Designing an antibody Fv against a Bacteroidota acid phosphatase

The target is an acid phosphatase of the HAD superfamily, subfamily IIIB, from Bacteroidota: MTISFDLDDTLIPGVKRFNTEPQTFLQKLCGIEKLRLGTIDLIQTLQAQGHTIFIYTTSFRKTRKIWWTFRSYGIKPDKIINQTIHEKILGENRKYYSKYPPAFAIDIHIDDSKGVEMEGNRFNFKTIIIAEDNPNWTEFILNTISA

The starting antibody Fv is: VH: DVQLQESGPSLVKPSQTLSLTCSVTGDSPYLLPLSWIRKFPGNRLEYMGYVALDGGSKYNPSLKSRISITRDTSKNQYYLDLNSVTTEDTATYYCANYALTYWGQGTLVTVSA VL: DIVLTQSPATLSVTPGNSVSLSCRASQSVSNYLHWYQQKSHESPRLLIKYASTRESGIPSRFRGRGRGTRFRLSINSVETEDFGMYFCQQSRRLPFTFGGGTKLEIK

This is the structural model for those sequences.
């Protein structure tokens, strides 16, 4: 299964706050963004189960920056889709969606936004929405994907 | 308005490649990506796969070695190629959007010597 | 593959009566179960998406329910235009699969 994750307020703290993975001194020195606690184990578990993992974000962060962020935590996403790639691939269709996972052959998109869930219901794509304050968010995802 | 139209040969010989085209007219947030589905004699439906906007595809594993679904964005056309066909590939072939809400009329393809 | 088993294979009903069609999945599909109608010489038509949500333009006499492995499509007060084939389809896992269908016919 191809599974995508949002960045801001899903895996990277923005306006939403959650516990984060410990950082090495080198990560801190280089200004690596904080990653939600449990992300490393979750992604490694999903990849070990044979899933393909994408990052799909509405941010304009360069894909190189996103790549380095995850690599510094020992994670290797299979593909990164930023806002620039989203707009390029969708072309004029981008006016209909904030995100459109099927455009990139994504089976399930994981996000924090109820708005993305509403788009999924409208445009028939699958989402998993995680709450800021759910300490069991990784088990929730694993159980939802296997159920 | 949105319309999907299948076209291609109605008769294909065994061992050849079955090639179909889906032509799409109109614009809708529901049109893409495009899927192919077939209906066998006896009313069994089989989802064959789809092609995404970035050119990626997802295929039914039972067809994975024989199937190719592609698109030509300049012509708004989508293609199904099924290699090494047998009489068991005789079916009505449909193209449809990803959500399977818009379907073409279907085209019967008979595989016979 | 997830196998969808529809029952009954054929359902005879007098117009005005109500019917219920069953679809059982070999493993959980959550609510990713959809219902289609197909009349002779026509393409399939989506009736119900995500187990219970009617597609736009579908009469309210069509209602879906279920979650997990057991699903039903109900048609209250069957009309003559409702006769034909009905299929369930799951989108939980690739490959997407269809049930074998239920033929709804006049009694």
């Amino acid at each position: 299964m191809t599974i995508s994750f949002d960045l801001d307020d899903t895996l990277i703290p923005g306006v939403k706050r959650f516990n984060t993975e410990p950082q090495t001194f080198l990560q801190k020195l280089c200004g690596i963004e904080k990653l939600r606690l449990g992300t490393i184990d979750l992604i490694q578990t999903l990849q070990a189960q044979g899933h393909t993992i994408f990052i799909y974000t509405t941010s304009f962060r360069k894909t190189r920056k996103i790549w380095w962020t995850f690599r510094s935590y020992g994670i290797k996403p299979d593909k990164i889709i930023n806002q620039t790639i989203h707009e390029k691939i969708l072309g004029e269709n981008r006016k209909y969606y904030s995100k459109y996972p099927p455009a990139f052959a994504i089976d399930i998109h994981i996000d924090d936004s109820k708005g993305v869930e509403m788009e999924g219901n409208r445009f028939n794509f699958k989402t998993i929405i995680i709450a800021e304050d759910n300490p069991n968010w990784t088990e929730f995802i694993l159980n939802t994907i296997s159920a | 308005d949105v319309q999907l139209q299948e076209s291609g040969p109605s008769l294909v010989k065994p061992s050849q490649t079955l090639s179909l085209t889906c032509s799409v007219t109109g614009d809708s947030p529901y049109l893409l990506p495009l899927s192919w589905i077939r209906k066998f004699p006896g009313n069994r439906l089989e989802y064959m796969g789809y092609v995404a906007l970035d050119g990626g595809s997802k295929y039914n594993p039972s067809l994975k070695s024989r199937i190719s679904i592609t698109r030509d964005t300049s012509k708004n056309q989508y293609y199904l190629d099924l290699n090494s066909v047998t009489t068991e590939d005789t079916a009505t072939y449909y193209c449809a959007n990803y959500a399977l809400t818009y379907w073409g009329q279907g085209t019967l393809v008979t595989v016979s010597a | 593959d997830i196998v969808l088993t529809q029952s009954p294979a054929t359902l005879s009903v007098t117009p005005g009566n109500s019917v219920s069609l069953s679809c059982r999945a070999s493993q959980s599909v959550s609510n990713y179960l959809h219902w289609y109608q197909q009349k002779s010489h026509e393409s399939p038509r989506l009736l119900i998406k995500y187990a219970s949500t009617r597609e736009s333009g579908i009469p309210s006499r069509f209602r879906g329910r279920g979650r997990g492995t057991r699903f039903r499509l109900s048609i209250n007060s069957v009309e003559t235009e409702d006769f034909g084939m009905y299929f369930c389809q799951q989108s939980r896992r690739l490959p997407f699969t269809f049930g074998g269908g239920t033929k709804l016919e006049i009694k």

The site on the target includes a helical stretch from K88 to Y96, the segment from Y100 to I108, the region from G120 to T127 and the C-terminal residues T144 to A147. At the start, the heavy chain (VH) mainly faces the first two, and the light chain (VL) meets target K126 and the C-terminus. Binder residues always carry a VH or VL label, and numbering runs sequentially along each chain, without an antibody numbering scheme.

All structures and changes in binding here come from a computational model that assesses predicted interfaces, and none is measured. Each step makes one or more substitutions in the parent sequence, meaning the best design so far, and is judged against it.

Step 1. VH D27E and VH Y98F together give a large predicted loss. In the parent sequence, VH D27 in CDR-H1 hydrogen-bonds to target Y96, and VH Y98 in CDR-H3 rests against target P102. Both substitutions are conservative, one adding a methylene group and the other removing a hydroxyl, yet the model cannot place the variant reliably on the target. There are no new contacts to explain the loss or assign it to either substitution, and both are discarded.

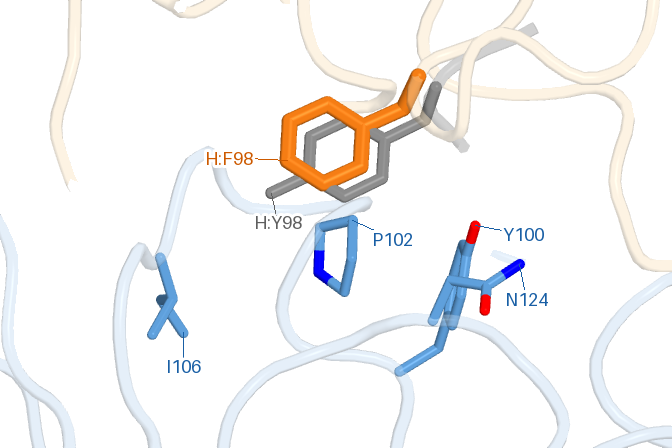
VH Y98F, with the old side chain in gray, the new one in orange and target Y100, P102, I106 and N124 in blue. Throughout, dashed lines are the polar contacts of just the one model drawn; the text goes by what most predictions agree on, which may be fewer bonds.

Step 2. With VH D27F and VH P33W, both in CDR-H1, the design is far less likely to bind, by the model. Phenylalanine cannot make the side-chain hydrogen bond that VH D27 offers target Y96. VH P33 fits against target Y100 and P102, where tryptophan may be too bulky, and losing proline could also loosen the loop. These are inferences, since no dependable complex emerges. The parent sequence stays as it is.

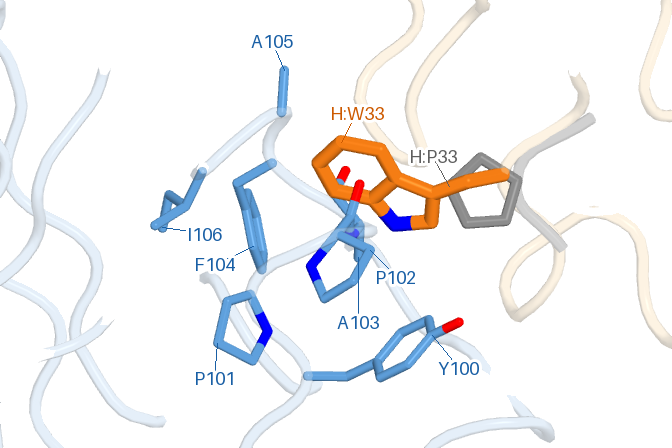
VH P33W, with the variant laid onto the parent's pose, beside target residues Y100 to I106.

Step 3. The pair VH L31K and VL F96Y is expected to help. Neither old residue has a steady contact with the target, whereas VH K31 in CDR-H1 grazes target N93 and VL Y96 in CDR-L3 just reaches target K126. Nearby, VL R93 gains a hydrogen bond to the backbone of target A147, while VL R92 loses one to that of target I145. More polar side chains may suit these polar neighbours, but such light contacts do not fully explain the gain. Both substitutions enter the parent sequence.

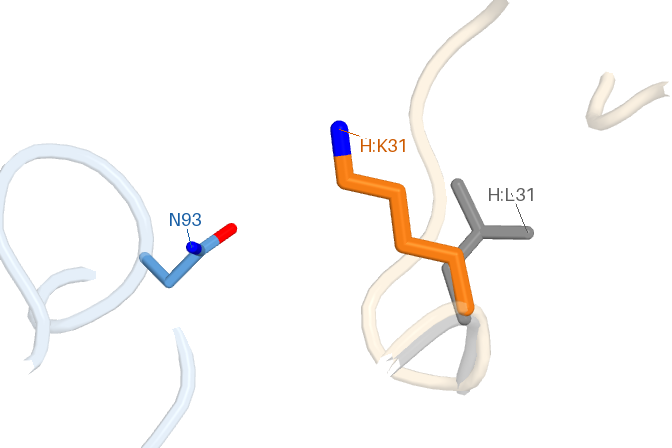
VH L31K, shown with target N93.

Step 4. For VH D54T, VH G56A, VH S57T and VH A99G, the predicted effect is positive. In CDR-H2, VH T54 gives up the aspartate's salt bridge to target K79, but keeps the packing against target I89 and F104 and the backbone hydrogen bond with target A103. A neutral side chain with a methyl group plausibly suits this hydrophobic patch. VH A56 now brushes target A105, VH T57 has no steady contact, like the serine before it, and VH G99 in CDR-H3 retains only a trace of the alanine's packing against target N124.

The interface also shifts elsewhere. The backbones of VH K31 and VL R92 gain hydrogen bonds to target N93 and K126, respectively, and VL Y50 meets target N121. Meanwhile VH D27 loses its bond to target Y96, and VH P29 loses its bond to target Y97 and its packing with target F123. No single substitution can take the credit, and all four are carried forward.

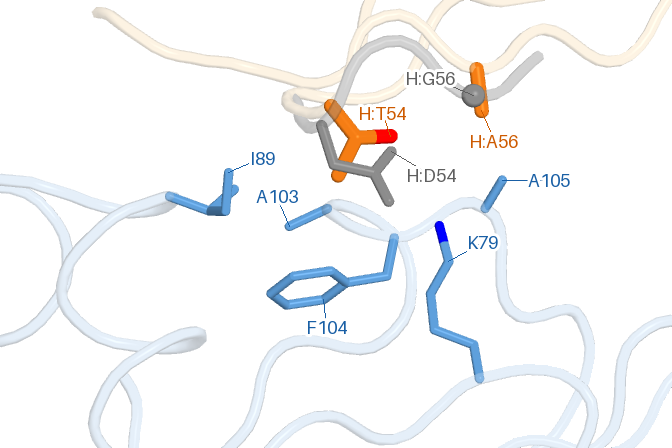
VH D54T and VH G56A, with target K79, I89, A103, F104 and A105.

Step 5. VL S91N, in CDR-L3, is predicted to be harmless, with no clear benefit. Serine and asparagine both hydrogen-bond to target K126 through their backbone, which probably explains why the exchange matters little. VL Y50 picks up packing against target N124 without appreciably changing the outcome, so the parent sequence keeps VL S91.

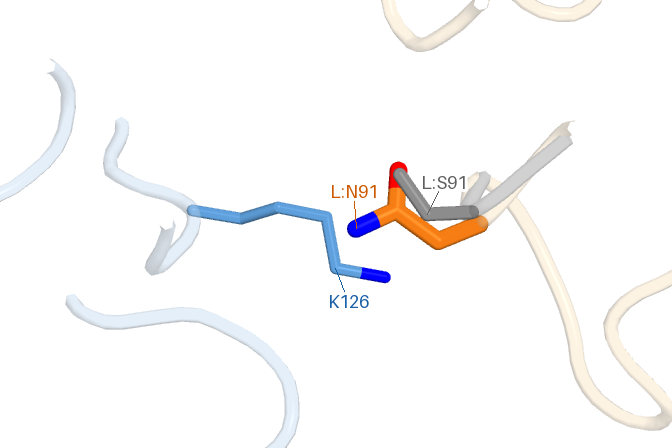
VL S91N, shown with target K126.

Step 6. Combining VH Y50N, VH A52Y, VH L53K and VH T101S is expected to hurt badly. The first three alter the face of CDR-H2. In the parent sequence, VH Y50 lies against target A105, VH A52 against target A103 to A105, and VH L53 against target I89, L90 and A103. VH T101, in CDR-H3, only skims target N124. The variant has no reliable modelled pose. A tyrosine may not fit in the alanine's space, and lysine would bring charge to a hydrophobic surface, but these causes cannot be separated. None of the four is kept.

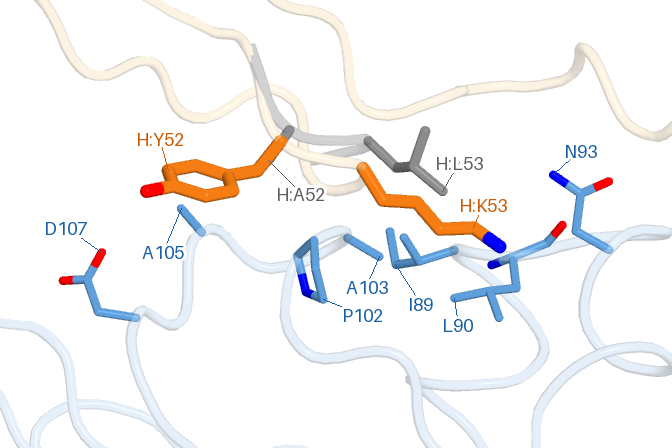
VH A52Y and VH L53K, with the variant laid onto the parent's pose, near target I89, L90, A103 and A105.

Step 7. VH Y98G alone produces a large predicted loss. The tyrosine packs against target P102, and glycine makes no steady contact. Aromatic rings pair well with proline rings, so the likely cost is this lost packing, perhaps along with a more flexible CDR-H3. The VH K31 bond to target N93 also goes, as does the packing of VH K58 with target A105 and of VL Y50 with target N121. New contacts from VH D27 to target K95 and Y96, including a salt bridge, do not compensate. VH Y98 stays.

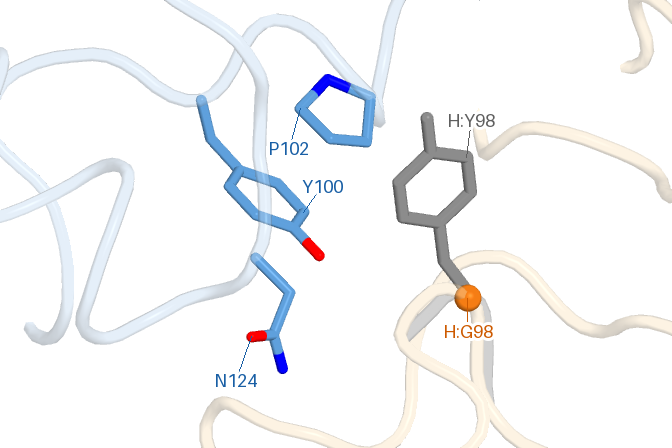
VH Y98G, with target Y100, P102 and N124.

Step 8. VL Y50W, in CDR-L2, makes the design more likely to bind, by the model. The tyrosine packs only against target N121. Tryptophan spreads across target N121, N124, F125 and K126 and hydrogen-bonds to the backbone of target N121, while neighbouring VL K49 gains a bond to the backbone of target R122. The larger indole ring appears to suit this stretch because it offers both a broad surface and a hydrogen-bond donor. The gain belongs to this one substitution, which joins the parent sequence.

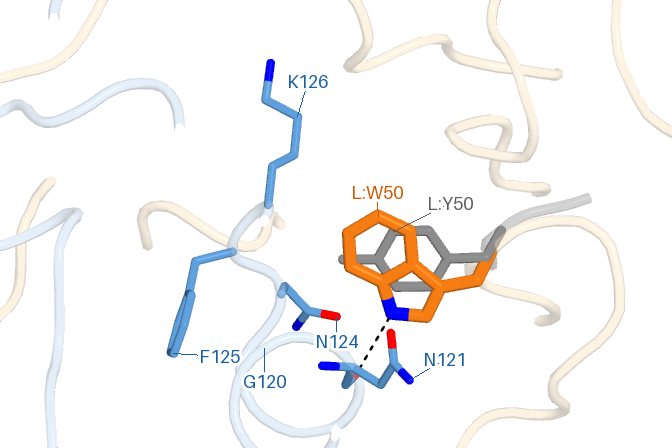
VL Y50W, with target G120, N121, N124, F125 and K126.

Step 9. For VH K31S, the predicted effect is neutral. Both residues use their backbone to hydrogen-bond to target N93, so the length and charge of lysine seem unnecessary here. As in step 5, a main-chain contact survives a change of side chain. The parent sequence retains VH K31.

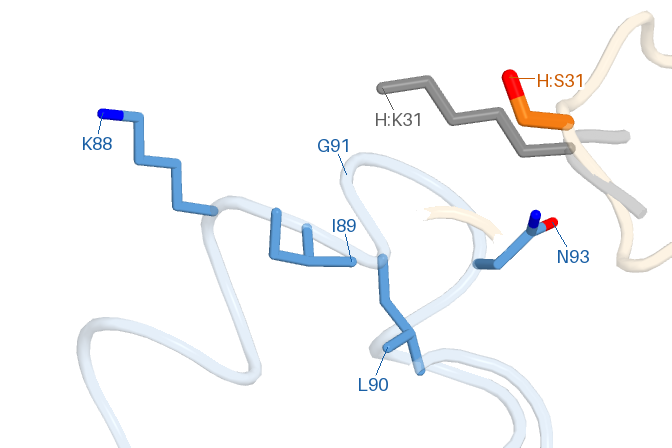
VH K31S, with target K88, I89, L90, G91 and N93.

Step 10. VH L53P with VH A56G is predicted to be harmful. VH L53 packs against target I89, L90 and A103 and shares a backbone hydrogen bond with the last of these. Proline keeps only the packing with target A103, and VH G56 loses the alanine's light touch on target A105. Proline lacks an amide hydrogen and restricts the backbone, so it may distort CDR-H2. Consistent with that, VH T54 also loses its bond to target A103, and VH A52 leaves target F104. CDR-H1 trades its bond to target N93 for polar contacts with target K95, Y96 and Y97, which do not rescue the design. Neither substitution is kept.

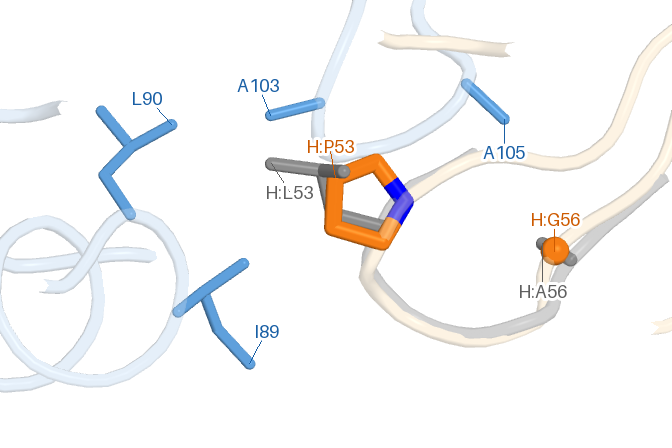
VH L53P and VH A56G, with target I89, L90, A103 and A105.

Step 11. VL R92Y, in CDR-L3, is expected to hurt. The backbone hydrogen bond to target K126 remains, but the arginine's bond to the backbone of target T144 gives way to a bond and packing at target A147. VL R93 also loses its bond to the backbone of target S146. A flexible, positively charged arginine probably suits the exposed carbonyls at the end of this helix better than a rigid ring does. VL R92 remains in the parent sequence.

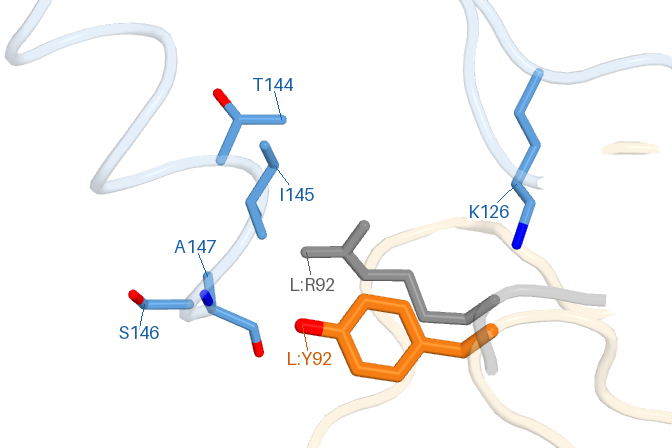
VL R92Y, with target K126 and T144 to A147.

Step 12. The predicted effect of VH K31R, VH G99A, VL W50Y and VL R92N is negative. VH R31 keeps the backbone bond to target N93, and VH A99 restores packing with target N124. VL Y50 bonds to the backbone of target G120 and F125 in place of N121, but lacks the tryptophan's packing against target F125 and K126. VL N92 adds a hydrogen bond to target K126 and loses the one to target T144, while VL S91 loses its bond to target K126. Steps 8 and 11 make the VL substitutions the likelier causes, although this step cannot isolate them. All four are dropped.

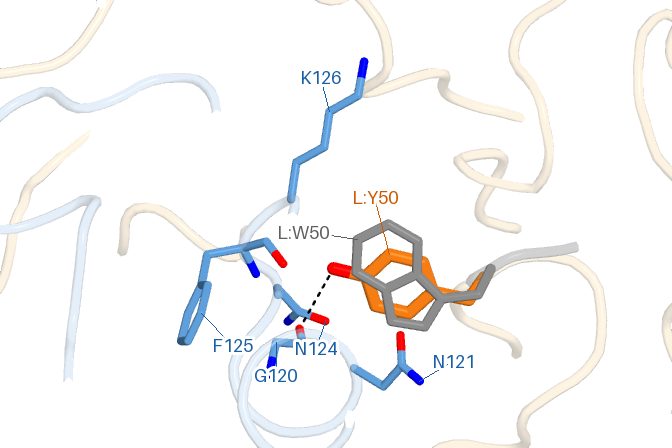
VL W50Y, with target G120, N121, N124, F125 and K126.

Step 13. VH Y30Q and VH A52N leave the design much less likely to bind, by the model. In the parent sequence, VH Y30 in CDR-H1 makes only glancing contact with target N93, whereas VH A52 sits against target F104 and A105. The model finds no trustworthy arrangement for the variant. As in step 6, a larger residue at VH position 52 may crowd a close fit, though the loss of the tyrosine could matter too. The parent sequence is unchanged.

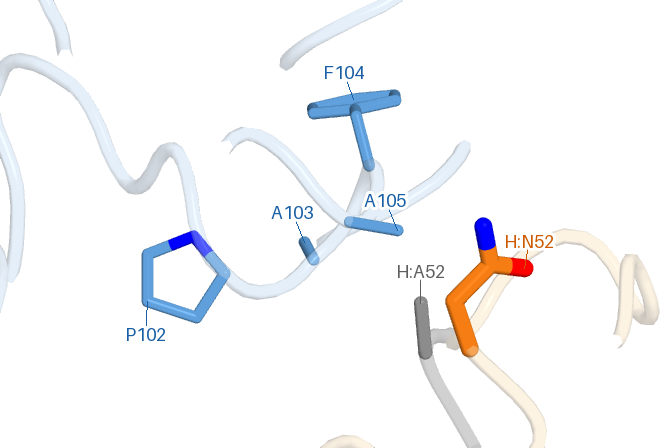
VH A52N, with target P102, A103, F104 and A105.

Step 14. Together, VH Y30T, VH T54S, VH A56G and VH G99A bring a large predicted loss. VH S54 keeps the contacts with target A103 and F104 and adds a hydrogen bond to the backbone of target A103. However, neither it nor VH L53 now packs against target I89, perhaps because the threonine's methyl group is missing. VH T30 loses the faint contact with target N93, VH G56 still brushes target A105, and VH A99 packs against target N124. These modest changes do not fully explain so large a loss, and VH Y30 may have a role in shaping its loop. The variant is set aside.

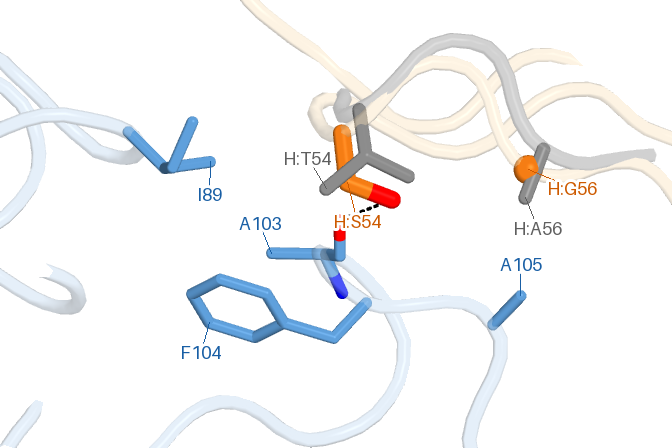
VH T54S and VH A56G, with target I89, A103, F104 and A105.

Step 15. VH T54W is predicted to be harmful. Tryptophan keeps the threonine's contacts with target I89, A103 and F104, reaches target F54, K79 and I81, and adds a hydrogen bond to the backbone of target F104. Yet VH L53 loses its packing against target I89. The bulky ring may gain its contacts by displacing its neighbour, which would explain why touching more of the target does not help. VH T54 stays.

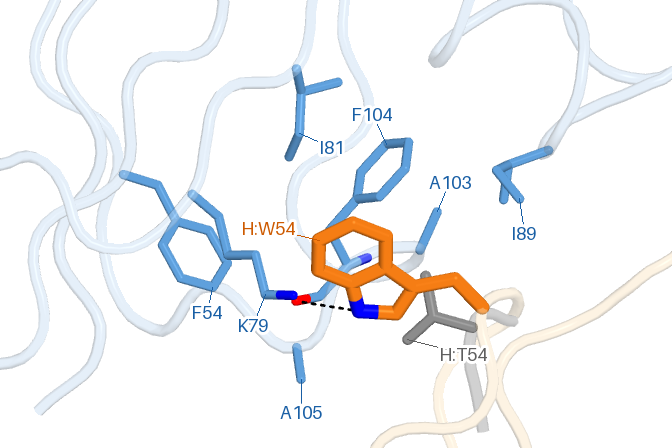
VH T54W, with target F54, K79, I81, I89, A103, F104 and A105.

The best design overall is the parent sequence established in step 8: VH: DVQLQESGPSLVKPSQTLSLTCSVTGDSPYKLPLSWIRKFPGNRLEYMGYVALTGATKYNPSLKSRISITRDTSKNQYYLDLNSVTTEDTATYYCANYGLTYWGQGTLVTVSA VL: DIVLTQSPATLSVTPGNSVSLSCRASQSVSNYLHWYQQKSHESPRLLIKWASTRESGIPSRFRGRGRGTRFRLSINSVETEDFGMYFCQQSRRLPYTFGGGTKLEIK

It carries L31K, D54T, G56A, S57T and A99G in VH, and Y50W and F96Y in VL. By the model, it is far more likely to bind than the starting design, and its interface is predicted with confidence.

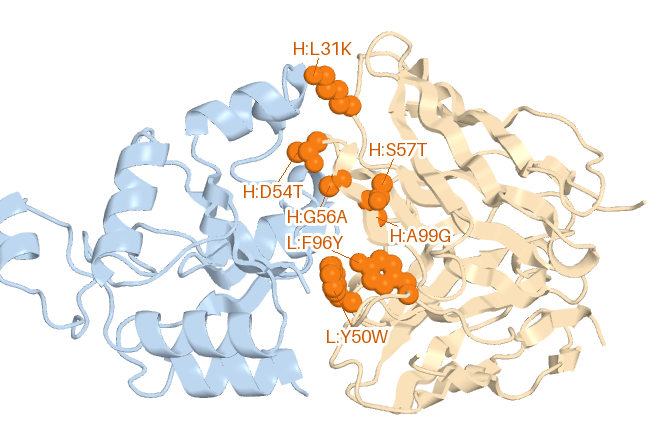
The whole final complex, with the target in pale blue, the binder in pale orange and side chains that differ from the start as orange spheres.

Against this target, the predictions favor a closely fitting CDR-H2 on the hydrophobic patch formed by target I89, L90 and A103 to A105. That means a small VH A52, an aliphatic VH L53 and a compact, neutral VH T54, with the backbone bonds to target A103 intact. VH Y50 and VH K58 flank these residues at target A105, the lysine also pairing with target D107, though neither is tested alone. Target P102 is covered by VH P33 and VH Y98, and the predictions strongly favor that tyrosine over glycine.

In VL, they favor the broad aromatic ring of VL W50 across target N121 and N124 to K126, and arginine at VL position 92, which joins VL R93 in bonding to the target's C-terminal backbone. VH position 31 and VL position 91 make their contacts through the main chain, and each accepts the polar alternative tested alone.

The predictions argue against stripping the side chain from VH Y98, placing a bulky ring at VH position 54 or putting tyrosine at VL position 92. With less certainty, because the substitutions come in groups, they also argue against enlarging VH A52 or VH P33, replacing VH Y30, and putting proline or lysine at VH position 53. Variants that lose the packing of VH L53 against target I89 are consistently predicted to fare worse, even when they gain hydrogen bonds or a salt bridge elsewhere.